# A helical minibinder for an MbcA/ParS/Xre antitoxin

The binder covered a patch in the C-terminal half of an MbcA/ParS/Xre antitoxin family protein from Pseudoalteromonas. This surface combined an exposed loop with neighbouring helices and mixed aromatic side chains with polar ones.

Target sequence: MTEKNNIKTSSPDFLCVVTSGTLSFKSSHLDEIKLIREGIKAEGVLELAKSLNWSIDYTAKALGTTSRTLRFFKNKPLNQKLSENAIEIARLSSFGIEYFNSIEAWGEWLNRPSFHFNALPPYCFLQSIRGRYLIKYIIQKLRFGFTA

Starting binder, 94 residues: STPEDIRRIEALAKTLTPEQKERFKRFVRRQFTSEIVSEELRDRVIDLLLGGDGEEEILRIVESNSEEVRRMLKAFISDLRRNLEVFIRELEQE

Predicted starting complex, target first:
């Protein structure tokens, strides 16, 4: 049986990128928790930003921090809160790119005012757990909304 | 949206049967609720978009409302156009 899978996503494993190769989407939840407790390096966050075509300022705001903090901690572990936020943004970005079919389309959707977000860009909601939940929830409703 | 995008969306809307339009309207009514944009206003915009020739009236509606409602309507219309494209793609896979 021949699958027509010649159209590949070129997106990397964003969990691998943000953790500097320590984790991947195949890693156990316990390994992920251990790394969050130890802290990921801001270097991994900067590499995630490059992969997503995000500026440092855009990325810092999405994490709920500053670009000064990201530069200061480049080779040092971020605190647990920021480490978890970075990992969750990497996961959410993989999820969003799967639905929108490109890094570019994901970025466009994040930056465009949306009815579901009170005419604000979904980007404004990336920094909090509840905001990321809303983003995922809206994408899931869009993906499956027509089958009912 | 560019004029080319609008014309493309209008053409896509005209390919839908009345049943398919009603299916899309049910999706919109279920997924798009707001304290700022009334159900009546929402439903009028949906009908104009699906008619495939309502762009001038849609623009008049947007411009005749307050700034708050106008921002929400612009976001709504943008979301509707994207969702219509997705809807038609999914119909082709049925």
């Amino acid at each position: 049986m021949t699958e027509k899978n010649n159209i590949k996503t070129s997106s990397p494993d964003f969990l691998c990128v943000v953790t500097s190769g320590t984790l991947s989407f195949k890693s156990s939840h316990l390994d992920e928790i251990k790394l969050i407790r130890e802290g990921i390096k801001a270097e991994g966050v900067l590499e995630l930003a490059k992969s997503l075509n995000w500026s440092i300022d855009y990325t810092a705001k999405a994490l709920g921090t500053t670009s000064r903090t990201l530069r200061f901690f480049k080779n040092k572990p971020l605190n647990q809160k920021l480490s978890e936020n970075a990992i969750e943004i990497a996961r959410l970005s993989s999820f969003g790119i799967e639905y929108f079919n490109s890094i570019e389309a994901w970025g466009e959707w994040l930056n465009r005012p949306s009815f579901h977000f009170n005419a604000l860009p979904p980007y404004c909601f990336l920094q909090s757990i509840r905001g990321r939940y809303l983003i995922k929830y809206i994408i899931q409703k869009l993906r499956f909304g027509f089958t009912a | 949206s560019t004029p080319e995008d609008i014309r493309r969306i209008e053409a896509l809307a005209k390919t839908l049967t009345p049943e398919q339009k009603e299916r899309f309207k049910r999706f919109v009514r279920r997924q798009f609720t707001s304290e700022i944009v009334s159900e009546e206003l929402r439903d009028r915009v949906i009908d104009l978009l699906l008619g495939g020739d309502g762009e001038e009236e849609i623009l008049r509606i947007v411009e005749s409302n307050s700034e708050e409602v106008r921002r929400m309507l612009k976001a709504f219309i943008s979301d509707l156009r994207r969702n219509l494209e997705v809807f038609i793609r999914e119909l082709e896979q049925e």

Nothing was measured: the complexes were computed, and each effect on binding was judged from how the predicted interface scored.

At the start, the binder's helix 2, the loop after it and helix 5 formed the interface, gathering mainly around target Phe115 and Phe146. Each step altered the working design, meaning the best one so far, and was compared with it. All changes refer to binder positions.

## Step 1: p.Phe32Leu

The change p.Phe32Leu was predicted to be severely damaging. Phe32, in the binder's loop, had packed against target Phe115 and His116, and with leucine there the complex could not be modelled reliably. Leucine is also hydrophobic but is smaller and lacks a flat ring, so this site probably needed the size or shape of an aromatic side chain.

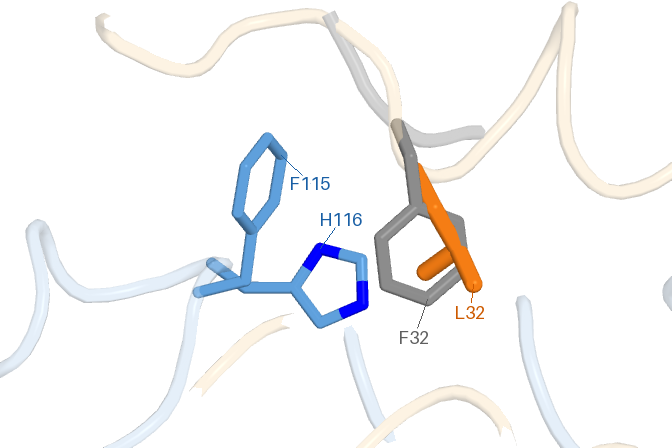
Close-up of p.Phe32Leu, overlaid on the earlier pose, with the old side chain in gray, the new one in orange and target Phe115 and His116 in blue. The close-ups each come from a single predicted structure, whose polar contacts are dashed; only those that persist from model to model count as bonds in the text.

## Step 2: p.Gln31Lys/p.Asp79Phe/p.Arg82His

Together, p.Gln31Lys/p.Asp79Phe/p.Arg82His ranked far lower and left the binder's placement uncertain. In helix 5, Asp79 had hydrogen-bonded to target Ser114 and the backbone of Phe115, which a phenylalanine side chain cannot do. Lys31 put a positive charge where glutamine had lain against target Lys141, while Arg82 had only grazed target Phe100 and Trp109. Lost hydrogen bonds and charge repulsion were both plausible causes.

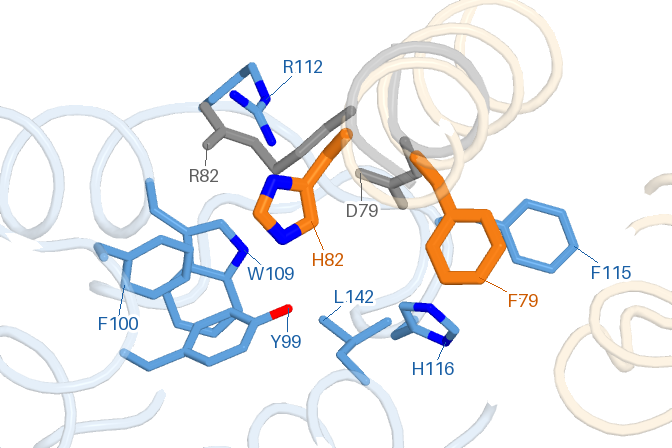
p.Asp79Phe and p.Arg82His, overlaid on the earlier pose, near target Phe100, Trp109 and Phe115.

## Step 3: p.Arg30Tyr/p.Phe76Ala/p.Phe87Leu

A large predicted loss followed p.Arg30Tyr/p.Phe76Ala/p.Phe87Leu. Arg30 in helix 2 had hydrogen-bonded to the backbone of target Gly145, whereas tyrosine found no lasting partner. Ala76 and Leu87 still touched target Phe115 and Phe146 respectively, but the binder shifted and its Val86 left Phe146. Shrinking both helix 5 side chains may have loosened the fit.

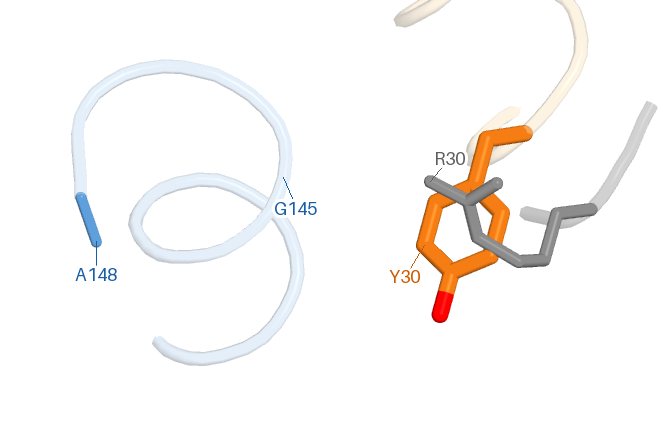
p.Arg30Tyr beside target Gly145 and Ala148.

## Step 4: p.Arg23Glu/p.Phe32Asn/p.Ser34Ile

The variant p.Arg23Glu/p.Phe32Asn/p.Ser34Ile fell far down the ranking, with no dependable model of the complex. Glutamate could not replace the hydrogen bond that Arg23 had donated to the backbone of target Phe146, and isoleucine added bulk where Ser34 had met target Phe115. Given step 1, losing the ring at position 32 might have been enough by itself.

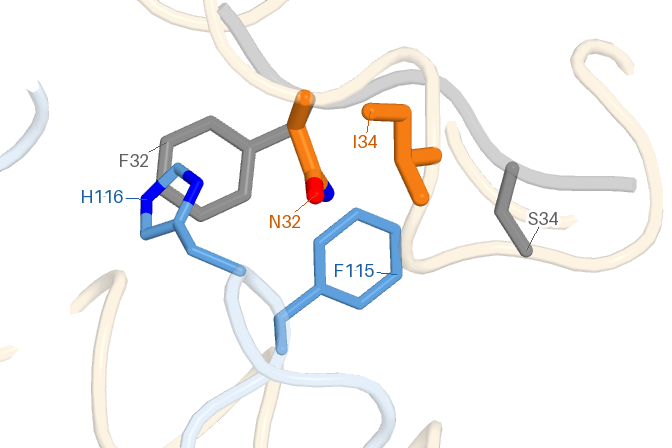
p.Phe32Asn and p.Ser34Ile, overlaid on the earlier pose, beside target Phe115 and His116.

## Step 5: p.Val86Ile

p.Val86Ile was predicted to be tolerated, ranking about level with the working design. Valine in helix 5 had packed on target Phe146, and the slightly larger isoleucine also reached Tyr99 and Phe100. These aromatic residues apparently had room for another branched hydrophobic side chain, but the wider contact brought no clear benefit, and valine stayed.

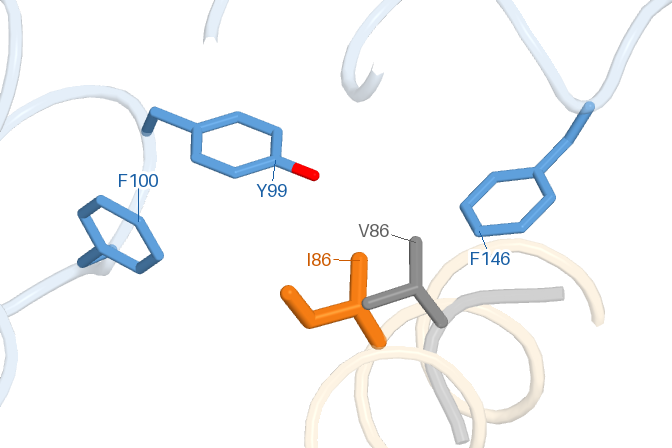
p.Val86Ile among target Tyr99, Phe100 and Phe146.

## Step 6: p.Glu90Phe

With p.Glu90Phe came a predicted gain, and this variant became the working design. Glutamate, late in helix 5, had rested against target Phe146, and phenylalanine covered both Phe146 and Thr147. A nonpolar ring was probably a better neighbour for this surface than a carboxylate, which is costly to shield from water.

Other contacts adjusted too. Binder Gln31 and Phe32 reached target Leu142, and Gln31 gained a backbone hydrogen bond with target His116. Binder Phe24 left target Phe146, and Arg30 lost its bond to target Gly145.

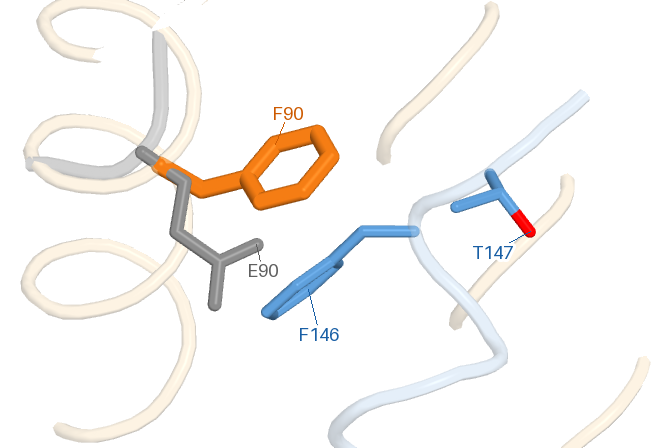
p.Glu90Phe against target Phe146 and Thr147, with the old binder overlaid on the new pose.

## Step 7: p.Met72Asn/p.Phe76Tyr/p.Arg82Phe

The helix 5 combination p.Met72Asn/p.Phe76Tyr/p.Arg82Phe ranked much lower. Met72 had packed on target Phe115, Asn118 and Ala119, which asparagine only brushed. Tyr76 stayed on Phe115 but brought a polar hydroxyl to a hydrophobic contact. In the working design, Arg82 had lain on target Phe100 and Ala105 and formed a salt bridge with Glu108, whereas Phe82 packed on Phe100 and Trp109. This step alone could not show which change was costly.

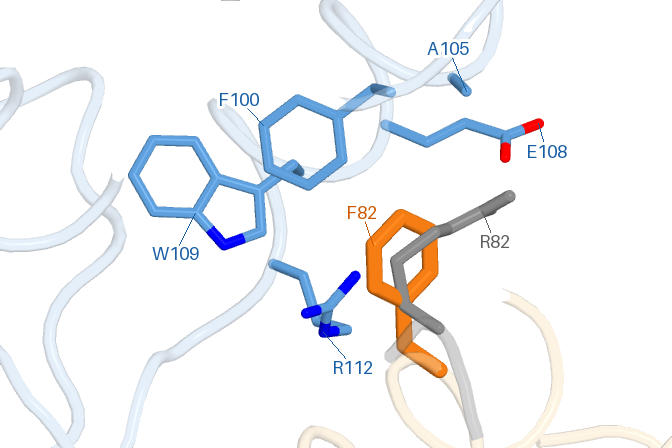
p.Arg82Phe with target Phe100, Ala105, Glu108, Trp109 and Arg112.

## Step 8: p.Met72Val/p.Phe76Tyr/p.Asn83Trp

p.Met72Val/p.Phe76Tyr/p.Asn83Trp was predicted to be damaging. Val72 kept only the contact with target Phe115, which Tyr76 also touched. Asn83 in helix 5 had hydrogen-bonded to target Tyr99; tryptophan instead bonded to His116 and packed on Lys141, Leu142 and Phe146. Meanwhile binder Phe27 lost Leu142, and Gln31 lost its hydrogen bonds. The bulky indole may have made its contacts at the expense of helix 2.

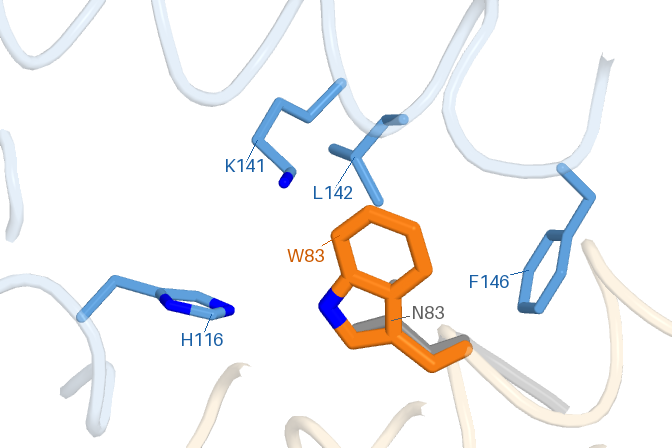
p.Asn83Trp near target His116, Lys141, Leu142 and Phe146, with the old binder overlaid on the new pose.

## Step 9: p.Met72Asn/p.Phe76Tyr/p.Asn83Ser

For p.Met72Asn/p.Phe76Tyr/p.Asn83Ser the predicted loss was steep, and no convincing arrangement emerged. The side chains at 72 and 76, both previously against target Phe115, became more polar, and serine may have been too short to keep the bond from position 83 to target Tyr99. Tyr76 was the change shared with the previous two variants, which made it a suspect.

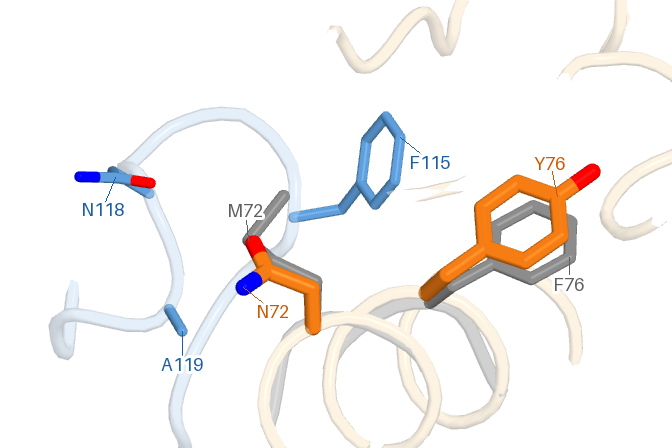
p.Met72Asn and p.Phe76Tyr, overlaid on the earlier pose, near target Phe115, Asn118 and Ala119.

## Step 10: p.Phe27His/p.Val37Lys/p.Val86Thr

Introducing p.Phe27His/p.Val37Lys/p.Val86Thr was predicted to be highly damaging, and the binder's position became unclear. Phe27 in helix 2 had covered target Leu142, Gly145 and Phe146. Val37 in the loop had met target Phe115, and Val86 had by then settled against Tyr99, Phe100 and Phe146. Each replacement put a polar or charged group into a hydrophobic contact, a likely reason for the combined loss.

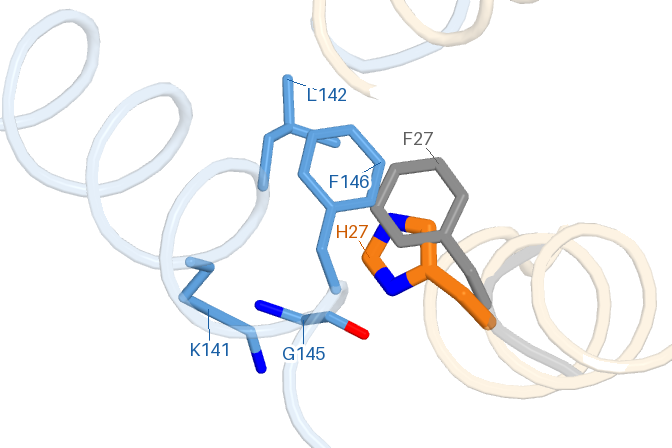
p.Phe27His, overlaid on the earlier pose, facing target Lys141, Leu142, Gly145 and Phe146.

## Step 11: p.Gln31Phe/p.Asp79Asn/p.Phe90Tyr

The changes p.Gln31Phe/p.Asp79Asn/p.Phe90Tyr produced a large predicted loss. Phe31 packed on target Lys141 and Gly145, without the former hydrogen bonds to His116 and Lys141. Asn79 bonded to the backbone of target Pro113 and Phe115 but gave up Ser114, and Tyr90 kept the contacts of phenylalanine. The altered hydrogen bonding may have been responsible, although no change was tested separately.

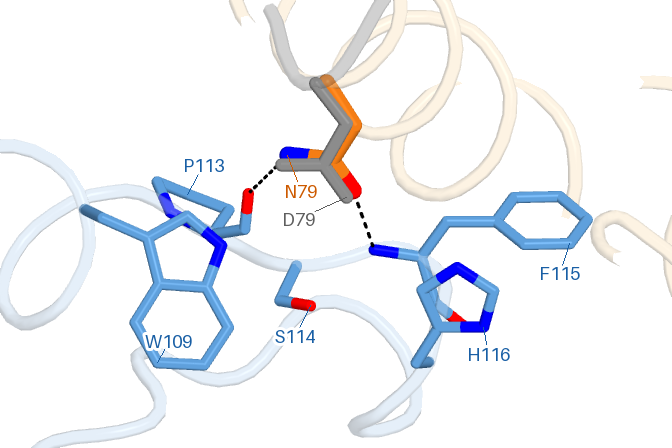
p.Asp79Asn beside target Trp109, Pro113, Ser114, Phe115 and His116.

## Step 12: p.Asp79Gln

On its own, p.Asp79Gln ranked far below the working design and yielded no trustworthy complex. Aspartate had bonded to target Ser114 and the Phe115 backbone. Glutamine can form hydrogen bonds too, but it is longer and neutral. Since the variant carrying the similarly sized asparagine had also fared poorly, the target loop seemed to prefer a short reach combined with a carboxylate.

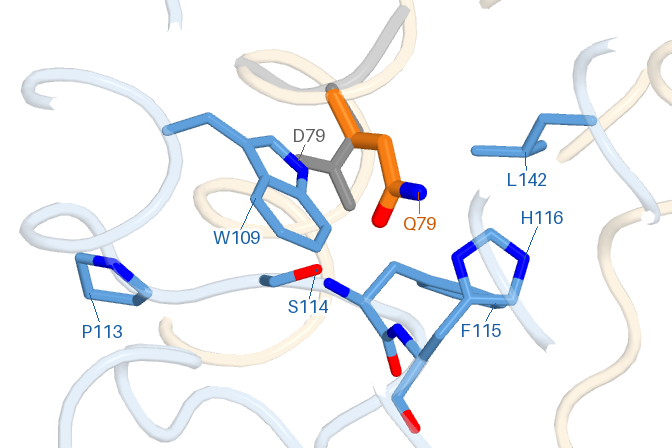
p.Asp79Gln, overlaid on the earlier pose, near target Trp109, Ser114, Phe115 and His116.

## Step 13: p.Phe27Thr/p.Arg71Lys/p.Asp79Thr

Another heavy predicted loss came with p.Phe27Thr/p.Arg71Lys/p.Asp79Thr, for which the binding mode was unresolved. Threonine offered much less surface than Phe27 to target Leu142, Gly145 and Phe146, and at position 79 it removed the carboxylate beside target Ser114. Arg71 had scarcely reached target Ala119, so its conservative replacement was the least likely cause.

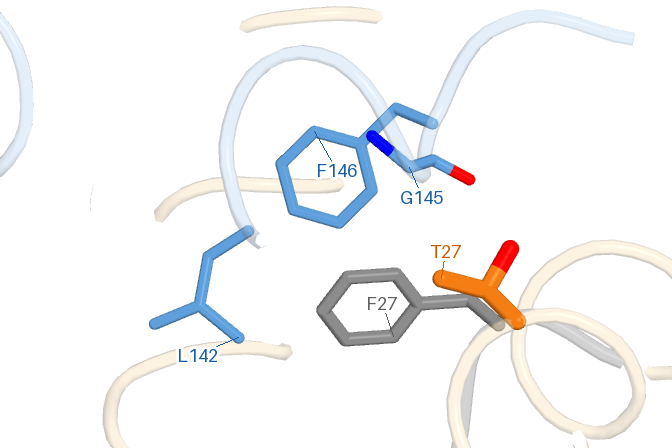
p.Phe27Thr, overlaid on the earlier pose, opposite target Leu142, Gly145 and Phe146.

## Step 14: p.Met72Asn/p.Lys74Glu/p.Arg82Phe

The set p.Met72Asn/p.Lys74Glu/p.Arg82Phe was predicted to be advantageous, and all three changes entered the working design. Phe82 gave up arginine's salt bridge but packed on target Phe100, Glu108, Trp109 and Arg112, a partly aromatic surface that plausibly suited a ring. Binder Arg81 took over the salt bridge to Glu108, Asp5 paired with Arg112, and Asp79 gained a hydrogen bond to Trp109. Binder Gln31 lost its hydrogen bonds, Asn72 made only glancing contact, and position 74 had no regular target partner before or after.

Step 7 had started from the same design and shared Asn72 and Phe82, but carried Tyr76 and lacked Glu74. The contrast strengthened the case against Tyr76, although an indirect benefit from Glu74 could not be excluded.

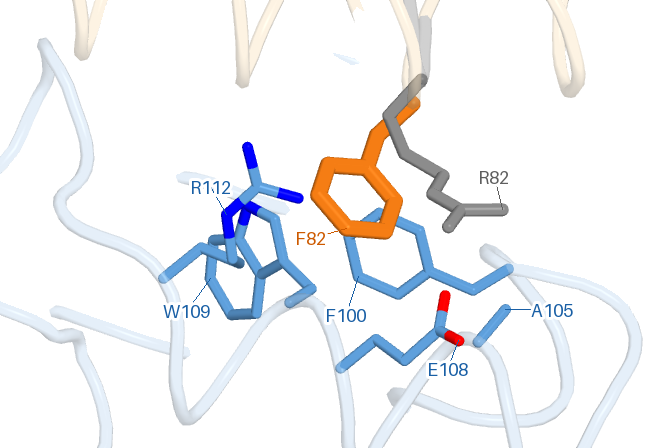
p.Arg82Phe among target Phe100, Ala105, Glu108, Trp109 and Arg112.

## Step 15: p.Phe27Met/p.Ile36Thr/p.Arg89Gln

p.Phe27Met/p.Ile36Thr/p.Arg89Gln ranked considerably lower. Met27 retained target Gly145 and Phe146 but missed Leu142. Thr36 lost isoleucine's faint contact with target Asn118, while Gln89 packed on target Asn101 as arginine had. Some contacts formed elsewhere, but binder Val37 left target Phe115, and hydrogen bonds from Arg30 to target Ala148 and from Ser78 to target Arg112 disappeared. A flexible methionine may have been a poor substitute for the broad ring.

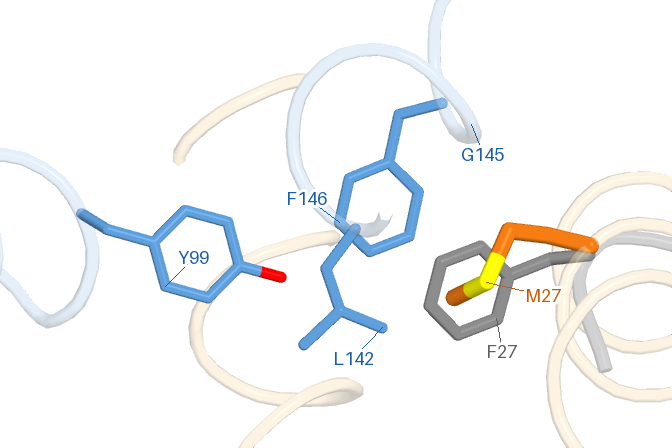
p.Phe27Met with target Tyr99, Leu142, Gly145 and Phe146.

## Step 16: p.Gln31Ser

The ranking hardly moved with p.Gln31Ser, which was predicted to be tolerated but was not kept. Glutamine had packed on target Lys141 and Leu142, and serine only skimmed them. Binder Asn72 gained a hydrogen bond to target Asn118, while Arg30 lost its bond to target Ala148. The packing of Gln31 therefore appeared dispensable in this design.

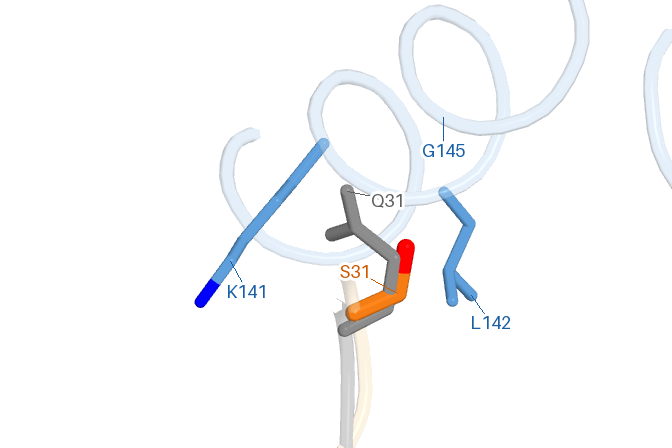
p.Gln31Ser near target Lys141, Leu142 and Gly145.

## Step 17: p.Ser34Asp/p.Val37Ala/p.Val86Met

A major predicted loss accompanied p.Ser34Asp/p.Val37Ala/p.Val86Met. Ser34 and Val37 had both packed on target Phe115; aspartate hardly reached it, and alanine lost contact. Binder Phe76 also left Phe115, and the bonds from Asp79 to target Trp109 and from Arg30 to target Ala148 were lost. Met86 kept valine's aromatic partners, so uncovering Phe115 seemed the likelier explanation.

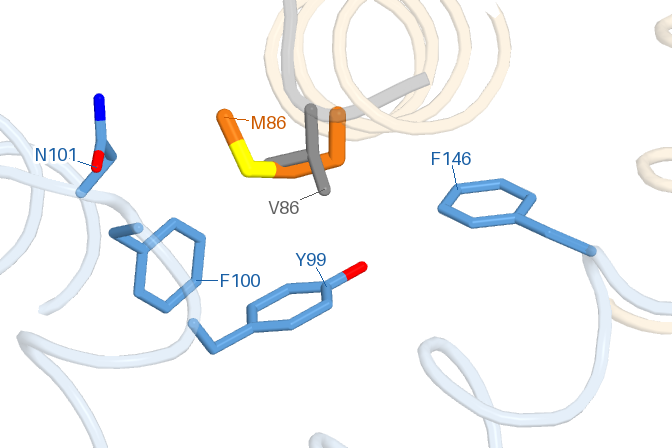
p.Val86Met beside target Tyr99, Phe100, Asn101 and Phe146.

## The final design

The best design was that of step 14, carrying p.Met72Asn/p.Lys74Glu/p.Arg82Phe/p.Glu90Phe. It ranked far higher than the starting binder, and its interface was predicted with confidence.

Final sequence: STPEDIRRIEALAKTLTPEQKERFKRFVRRQFTSEIVSEELRDRVIDLLLGGDGEEEILRIVESNSEEVRRNLEAFISDLRFNLEVFIRFLEQE

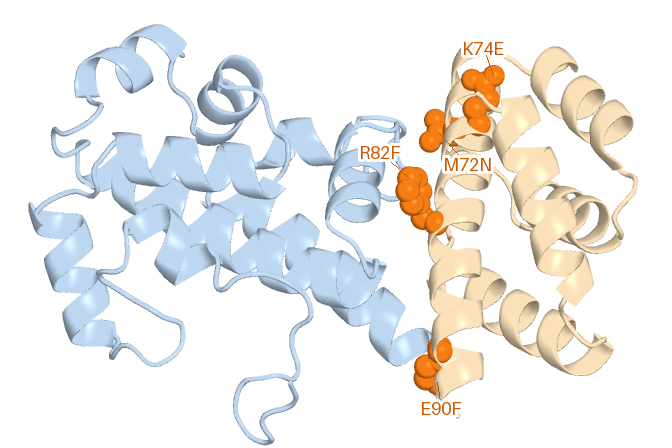
The whole final complex, with the target in pale blue, the binder in pale orange and side chains that differ from the start as orange spheres.

## What the predictions favored

The predictions favored close, largely hydrophobic packing around two target rings. Phe115 was enclosed by binder Phe32, Ser34, Val37, Ala75 and Phe76, while Phe146 was covered by binder Phe27, Val86, Phe87 and Phe90. Single changes supported phenylalanine at 32 and 90, and either valine or isoleucine at 86. Phenylalanine at 82, facing target Phe100 and Trp109, was favored only as part of a combination.

The clearest polar preference was for aspartate at binder position 79, bonded to target Trp109, Ser114 and the Phe115 backbone. Binder Asn83 bonded to target Tyr99, and Asp5 and Arg81 paired with target Arg112 and Glu108, though none was tested alone. Binder position 31 accepted a small serine, and Met72 could be given up in the right combination.

The models argued most directly against replacing binder Phe32 or Asp79, even with similar residues. On the weaker evidence of combined changes, they also disfavored replacing Phe27, adding a hydroxyl to Phe76, and shrinking or charging the loop side chains that covered target Phe115.